A methionine on one of the target's helices sits at the centre of this site, touched by both the heavy and light chains of an antibody Fv. The target is a bacterial HPr domain-containing protein. All structures and outcomes here are computed, and none has been confirmed by experiment.

Target sequence: MKTLVIKLDTINDVKNFVNIVSKYDFDMDLMSGRYAVDAKSIMGIFSLDLAKPIKMEIYSDDCPDLMSEIQPFVSEA

Starting design: VH: QVQLVQSGAEVKKPGASVKVSCKASGYTFTSGGMHWVRQAPGQGLEWVGWINTGRGLTFYAQKFRGRVTMTRDTSISTAYMELSRLRSDDTAVYYCARHSLGPSKNALDYWGRGTLVTVSS VL: QAVLTQPPSVSGAPGQRVTISCTGSSSDDFEVSYFHWYQQLPGTAPKLLIYGNNRRPSGVPDRFSGSKSGTSASLAITGLQAEDEADYYCQSEVTSLLGVVFGGGTQLTVL

Modelled complex:
């Protein structure tokens, strides 16, 4: 399992992000506080407070293509 | 237990507006969202729109944009759908349904019993 | 437009197996989407039956199952019972529309 922090600032950021992550078979969750949503669900993501940084959990240990594609959304610590 | 309790049946004339309520209990209302889905007599389910109950963000089906407004009052855990400029083909049962945030993978996991809105002259 | 197409009706005898198809109109909208299924008994609200393509909520018998292949989903019901007579709807999220789409529904008759 890999974890990182992302930021989704615009509606287009969310749409692009969902299109990227939906190509992969493994599960991925986005988390805000104690709530988790499926990263592949655009309606679920819009249920989160997107003004805050979002924790992403990726249930794969080997996902170099995904990590490359989501770099534009990765938040600096 | 999750419950969604909807307001009672409404009879309206063409051109009027209707506001349907959906009171939620048994979960944290501001987490996730609420869908509105309608069903005309003898017809299938039709998505009207969705509101994020925490922040109030809304998305409406294109067919209803300009006529529908979805709101919520977080102090009483209640979602609302208002449909204006009613016409006879708006006659339907209007359901609220919870957007699932848990293991149900964003399905509409709990539904209200529906509110019949009849539009007739 | 993004459309989910279901057969208008299916039928089967008690104890038999039936399937209900749900076909998405485009790969861009449906190939990567989750499909959910709802059962609507006469005079009642819809009830979640299958979520995430193939998962059952607590309380749904295992004779109900779901699957997905590409842009299409299928609901299978084995060991048909009279109480299964209902309308069945598939549903998916559509990212391009920022919303959801329901199939037209399938009326199941148990003969």
């Amino acid at each position: 399992m890999k974890t990182l922090v992302i930021k989704l600032d615009t509606i287009n950021d969310v749409k692009n992000f969902v299109n990227i992550v939906s190509k992969y078979d493994f599960d991925m969750d986005l988390m805000s506080g104690r709530y988790a949503v499926d990263a592949k669900s655009i309606m679920g993501i819009f249920s989160l407070d997107l003004a805050k940084p979002i924790k992403m959990e990726i249930y794969s240990d080997d996902c170099p293509d995904l990590m490359s594609e989501i770099q534009p959304f990765v938040s600096e610590a | 237990q999750v419950q969604l309790v909807q307001s009672g049946a409404e009879v309206k004339k063409p051109g009027a507006s209707v506001k349907v309520s959906c009171k939620a209990s048994g979960y944290t209302f501001t987490s996730g969202g609420m869908h509105w889905v309608r069903q005309a007599p003898g017809q299938g389910l039709e998505w009207v729109g969705w509101i994020n109950t925490g922040r109030g963000l809304t998305f409406y089906a294109q067919k209803f944009r300009g006529r529908v407004t979805m709101t919520r009052d977080t102090s009483i855990s209640t979602a609302y759908m208002e449909l204006s400029r009613l016409r006879s083909d708006d006659t339907a049962v209007y359901y609220c349904a919870r957007h699932s945030l848990g293991p149900s993978k964003n399905a509409l996991d709990y539904w209200g019993r529906g509110t019949l809105v009849t539009v007739s002259s | 437009q993004a459309v989910l197409t279901q057969p208008p009706s299916v039928s089967g005898a008690p104890g038999q197996r039936v399937t209900i198809s749900c076909t998405g109109s485009s790969s861009d909208d449906f190939e990567v989407s989750y499909f959910h299924w709802y059962q609507q008994l006469p005079g009642t609200a819809p009830k979640l039956l299958i979520y995430g393509n193939n998962r059952r909520p607590s309380g749904v018998p295992d004779r109900f199952s779901g699957s997905k292949s590409g842009t299409s989903a299928s609901l299978a019901i084995t060991g048909l019972q009279a109480e299964d007579e209902a309308d069945y709807y598939c549903q998916s999220e559509v990212t391009s529309l920022l919303g959801v789409v329901f199939g037209g529904g399938t009326q199941l008759t148990v003969l």

Numbering runs sequentially along each chain, without an antibody scheme. Binder residues are marked heavy or light. The methionine, target Met43, forms a hydrophobic patch with target Ile42 and Phe46, bordered by polar and charged residues.

## Design 1

Light Thr95, in CDR-L3, lies against target Lys15, Val18 and Ile42. What does p.Thr95Val do?

Result: Predicted affinity is higher, and this becomes the running best. Valine keeps the same partners, and heavy Leu101 now meets target Ser47. Exchanging a hydroxyl for a methyl probably suits this largely nonpolar surface.

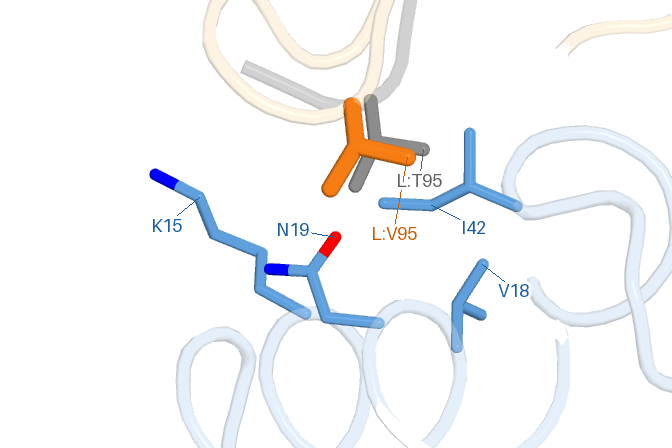
Light p.Thr95Val, old side chain gray and new orange, with target Lys15, Val18, Asn19 and Ile42 in blue. These views use one predicted model apiece and draw its polar contacts as dashes; some don't hold up in repeat predictions, and the text doesn't count them.

## Design 2

Heavy His99, in CDR-H3, touches target Met43 and Gly44 and hydrogen-bonds to the latter's backbone. How does p.His99Phe compare?

Result: Computed binding holds about level, and histidine stays. Phenylalanine contacts only target Met43, while light Leu98 reaches target Phe46. Added nonpolar contact may offset the lost hydrogen bond.

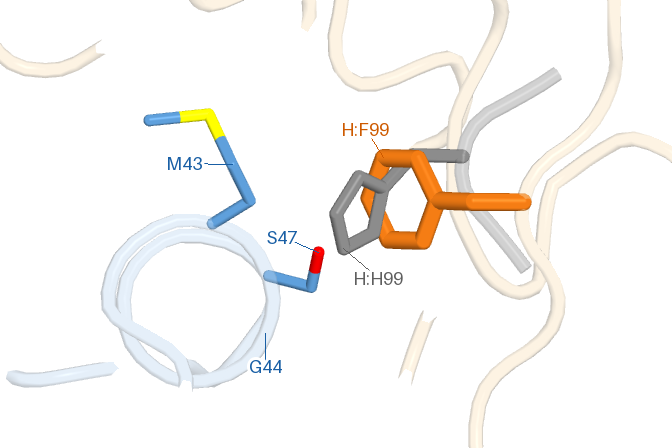
Heavy p.His99Phe with target Met43, Gly44 and Ser47.

## Design 3

Light Val32, in CDR-L1, rests on target Ser22. What follows from p.Val32Tyr?

Result: The design comes out ahead in the prediction and is carried forward. Tyrosine spans target Ser22 and Lys23, suggesting that its ring covers more of this helix. Heavy Phe59 also gains contact with target Met43, and light Glu93 settles against target Ile42.

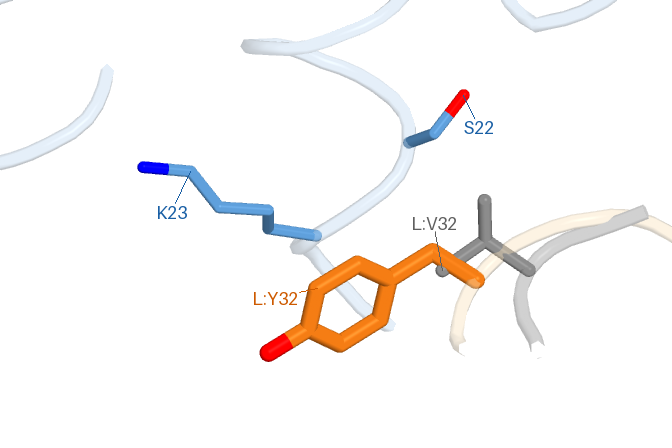
Light p.Val32Tyr with target Ser22 and Lys23.

## Design 4

Heavy Phe59, in CDR-H2, sits against target Met43 and Phe46. How does p.Phe59Ile fare?

Result: Computed binding goes down sharply, so phenylalanine remains. Isoleucine touches the same residues, but its branched chain may fit them less well than a flat ring. Heavy Arg55 also trades its salt bridge with target Asp49 for a hydrogen bond to the backbone of target Leu48.

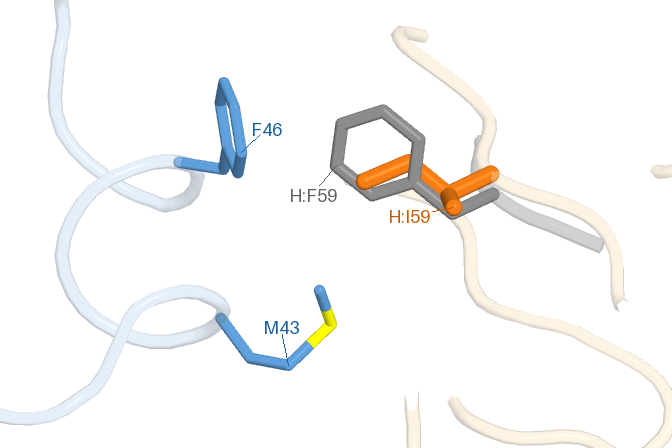
Heavy p.Phe59Ile with target Met43 and Phe46.

## Design 5

Light Glu93, in CDR-L3, contacts target Ser41, Ile42 and Met43, hydrogen-bonding to the serine and the isoleucine's backbone. What is the effect of p.Glu93Asn?

Result: The substitution is expected to reduce affinity greatly and is dropped. Asparagine makes no stable contact, and heavy Phe59 loses target Met43. A shorter, neutral side chain probably cannot replace the carboxylate at the start of this helix.

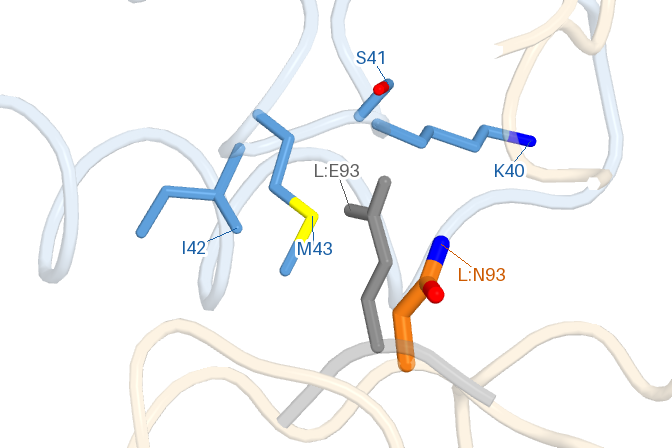
Light p.Glu93Asn with target Lys40, Ser41, Ile42 and Met43.

## Design 6

Heavy Ser31, in CDR-H1, touches target Tyr35. What happens with p.Ser31Tyr?

Result: Predicted affinity is about the same, and serine stays. The new ring meets target Tyr35, as heavy Leu101 now does, but extra coverage here apparently adds little.

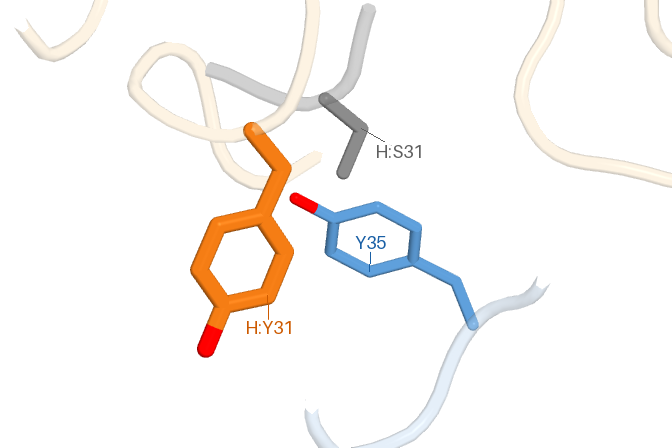
Heavy p.Ser31Tyr with target Tyr35.

## Design 7

Light Tyr32 covers target Ser22 and Lys23. Where does p.Tyr32Trp rank?

Result: It is far inferior by the score, and tyrosine is retained. Tryptophan has no consistent contact with the target. Its bulkier ring system may not fit where tyrosine lies.

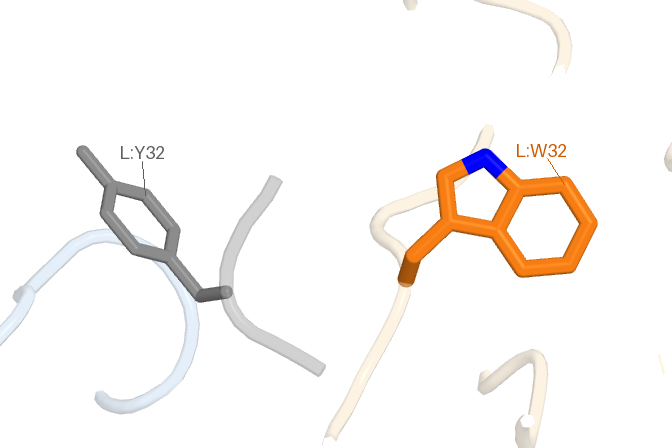
Light p.Tyr32Trp, with the old binder overlaid on the new pose and no target residue near enough to draw.

## Design 8

Heavy Gly32, in CDR-H1, only grazes target Ser47. What does p.Gly32Asn change?

Result: Computed binding hardly moves, so the running best stands. Asparagine finds no steady partner, which may explain the tie, although heavy Arg55 loses its salt bridge to target Asp49.

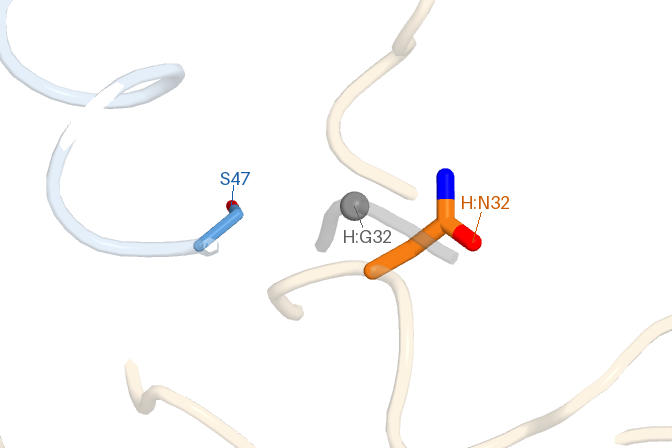
Heavy p.Gly32Asn with target Ser47.

## Design 9

Heavy Arg55, in CDR-H2, lies against target Asp49 and forms a salt bridge with it. What comes of p.Arg55Asp?

Result: The prediction is roughly even, and arginine stays. Aspartate makes no lasting target contact. The bridge may contribute little, as is common for charge pairs exposed to water.

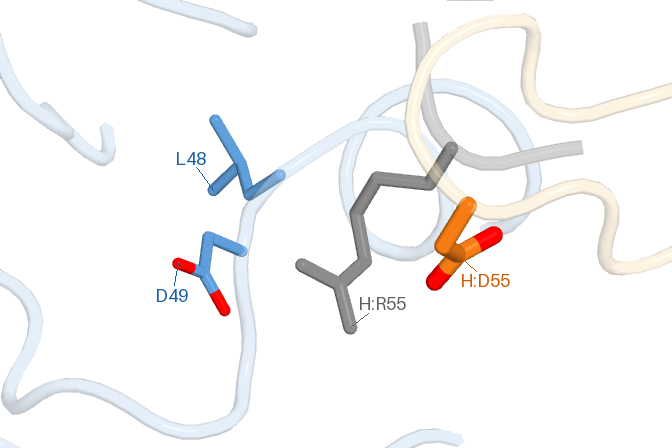
Heavy p.Arg55Asp with target Leu48 and Asp49.

## Design 10

Light Gly99, in CDR-L3, just brushes target Met43. How does p.Gly99Trp perform?

Result: Predicted affinity is much lower, and the substitution is discarded. Tryptophan also makes only marginal contact with target Met43. The contacts do not explain the drop, though such bulk could strain the loop.

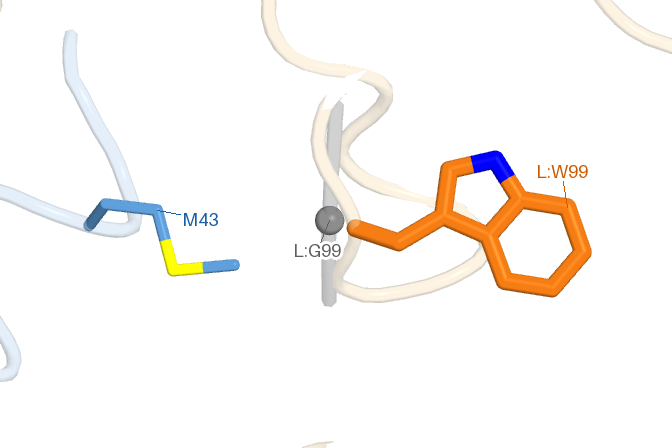
Light p.Gly99Trp with target Met43.

## Design 11

Heavy Gly32 still lies just within reach of target Ser47. What about p.Gly32Tyr?

Result: The score is essentially unchanged, and glycine remains. Like asparagine, tyrosine fails to engage the target, suggesting that this position is poorly placed to add contacts.

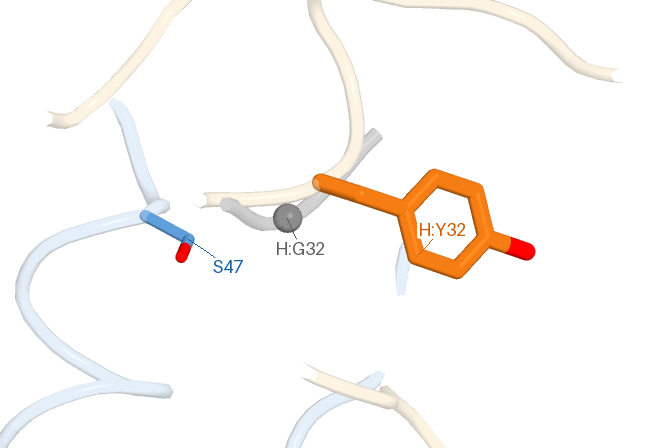
Heavy p.Gly32Tyr with target Ser47.

## Design 12

Light Leu98, in CDR-L3, nestles among target Ile11, Lys15 and Ile42. What does p.Leu98Tyr bring?

Result: This design comes out behind in the prediction, so leucine stays. Tyrosine keeps those partners and adds target Phe46, but packing is lost between heavy Phe59 and target Met43, and between light Glu93 and target Ile42. The larger ring may crowd its neighbours.

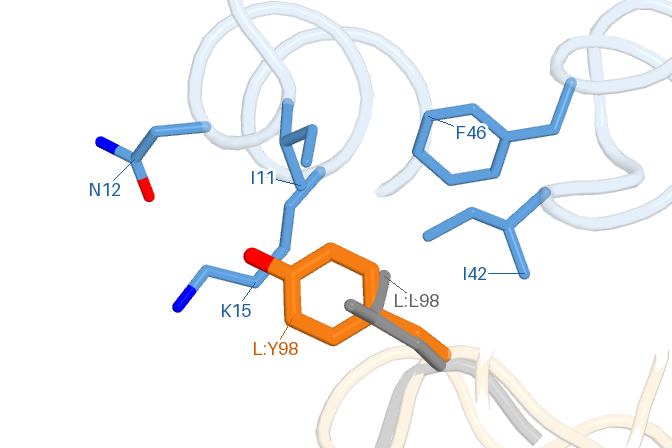
Light p.Leu98Tyr with target Ile11, Asn12, Lys15, Ile42 and Phe46.

## Design 13

Heavy Leu57, in CDR-H2, leans on target Phe46. How does p.Leu57Tyr turn out?

Result: Computed binding goes down, and leucine is kept. Tyrosine holds no stable contact, and heavy Phe59 loses target Met43. The smaller aliphatic side chain seems to fit better beside the target's ring.

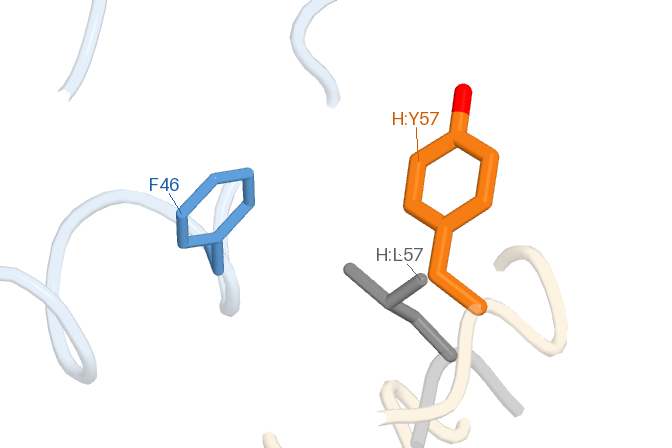
Heavy p.Leu57Tyr with target Phe46.

## Design 14

Heavy Asn106, in CDR-H3, contacts target Ser41. What follows from p.Asn106Gly?

Result: The substitution is expected to enhance affinity and joins the running best. Glycine scarcely reaches target Ser41, but neighbouring heavy Lys105 gains a salt bridge with target Asp27. Less bulk or more backbone freedom may let the loop settle differently.

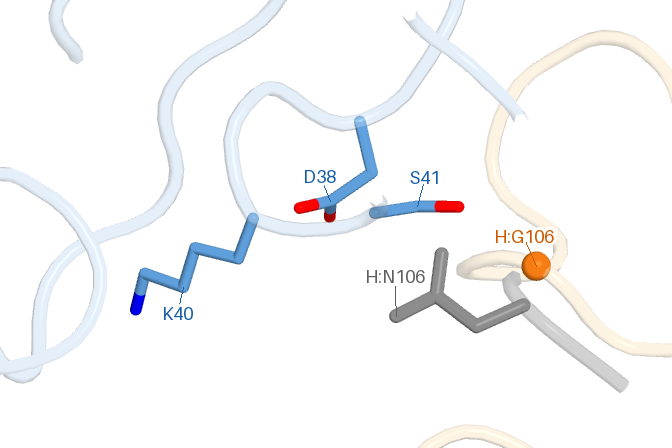
Heavy p.Asn106Gly with target Asp38, Lys40 and Ser41.

## Design 15

Light Gly99 makes glancing contact with target Met43. Where does p.Gly99Ala land?

Result: It is about equal by the score and is not adopted. Alanine likewise skims target Met43, which heavy Trp47 now touches. There appears to be room for a methyl here, though not for tryptophan.

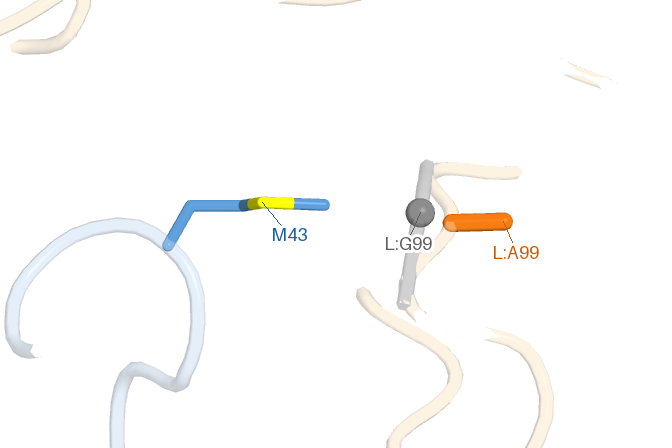
Light p.Gly99Ala with target Met43.

## Design 16

In the running best, heavy Ser31 touches and hydrogen-bonds to target Tyr35. What does p.Ser31Asp do?

Result: Predicted affinity is similar, so serine remains. Aspartate preserves both interactions and adds a salt bridge to target Arg34. The cost of stripping water from the charges may cancel the gain.

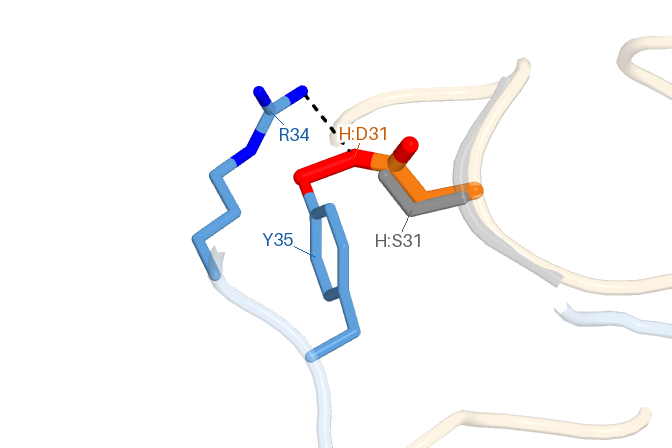
Heavy p.Ser31Asp with target Arg34 and Tyr35.

## What the predictions favor

The overall best is design 14, combining light p.Val32Tyr/p.Thr95Val with heavy p.Asn106Gly. It is far superior to the start by the score, and its interface is modelled with confidence.

Final design: VH: QVQLVQSGAEVKKPGASVKVSCKASGYTFTSGGMHWVRQAPGQGLEWVGWINTGRGLTFYAQKFRGRVTMTRDTSISTAYMELSRLRSDDTAVYYCARHSLGPSKGALDYWGRGTLVTVSS VL: QAVLTQPPSVSGAPGQRVTISCTGSSSDDFEYSYFHWYQQLPGTAPKLLIYGNNRRPSGVPDRFSGSKSGTSASLAITGLQAEDEADYYCQSEVVSLLGVVFGGGTQLTVL

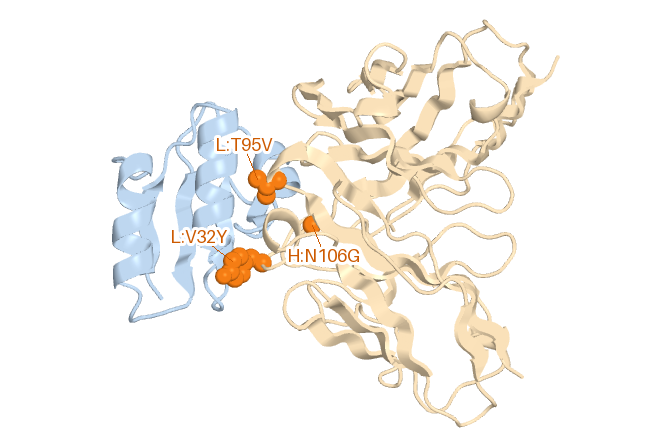
The final complex, target pale blue and binder pale orange, with side chains that differ from the start as orange spheres.

The predictions favor close-fitting nonpolar side chains over the target's helices. Aromatic heavy Phe59 and aliphatic heavy Leu57 cover the patch at target Met43 and Phe46, alongside the untested heavy Trp50, while light Val95 and Leu98 meet target Lys15 and Ile42. Also favored are the long carboxylate of light Glu93 beside target Ser41, the ring of light Tyr32 across target Ser22 and Lys23, and glycine at heavy position 106.

The substitutions tried at heavy positions 31, 32, 55 and 99 make little computed difference, even when a salt bridge comes or goes. The predictions argue against replacing the ring of heavy Phe59 with isoleucine, shortening and neutralizing light Glu93, placing tryptophan at light position 32 or 99, and exchanging heavy Leu57 or light Leu98 for tyrosine.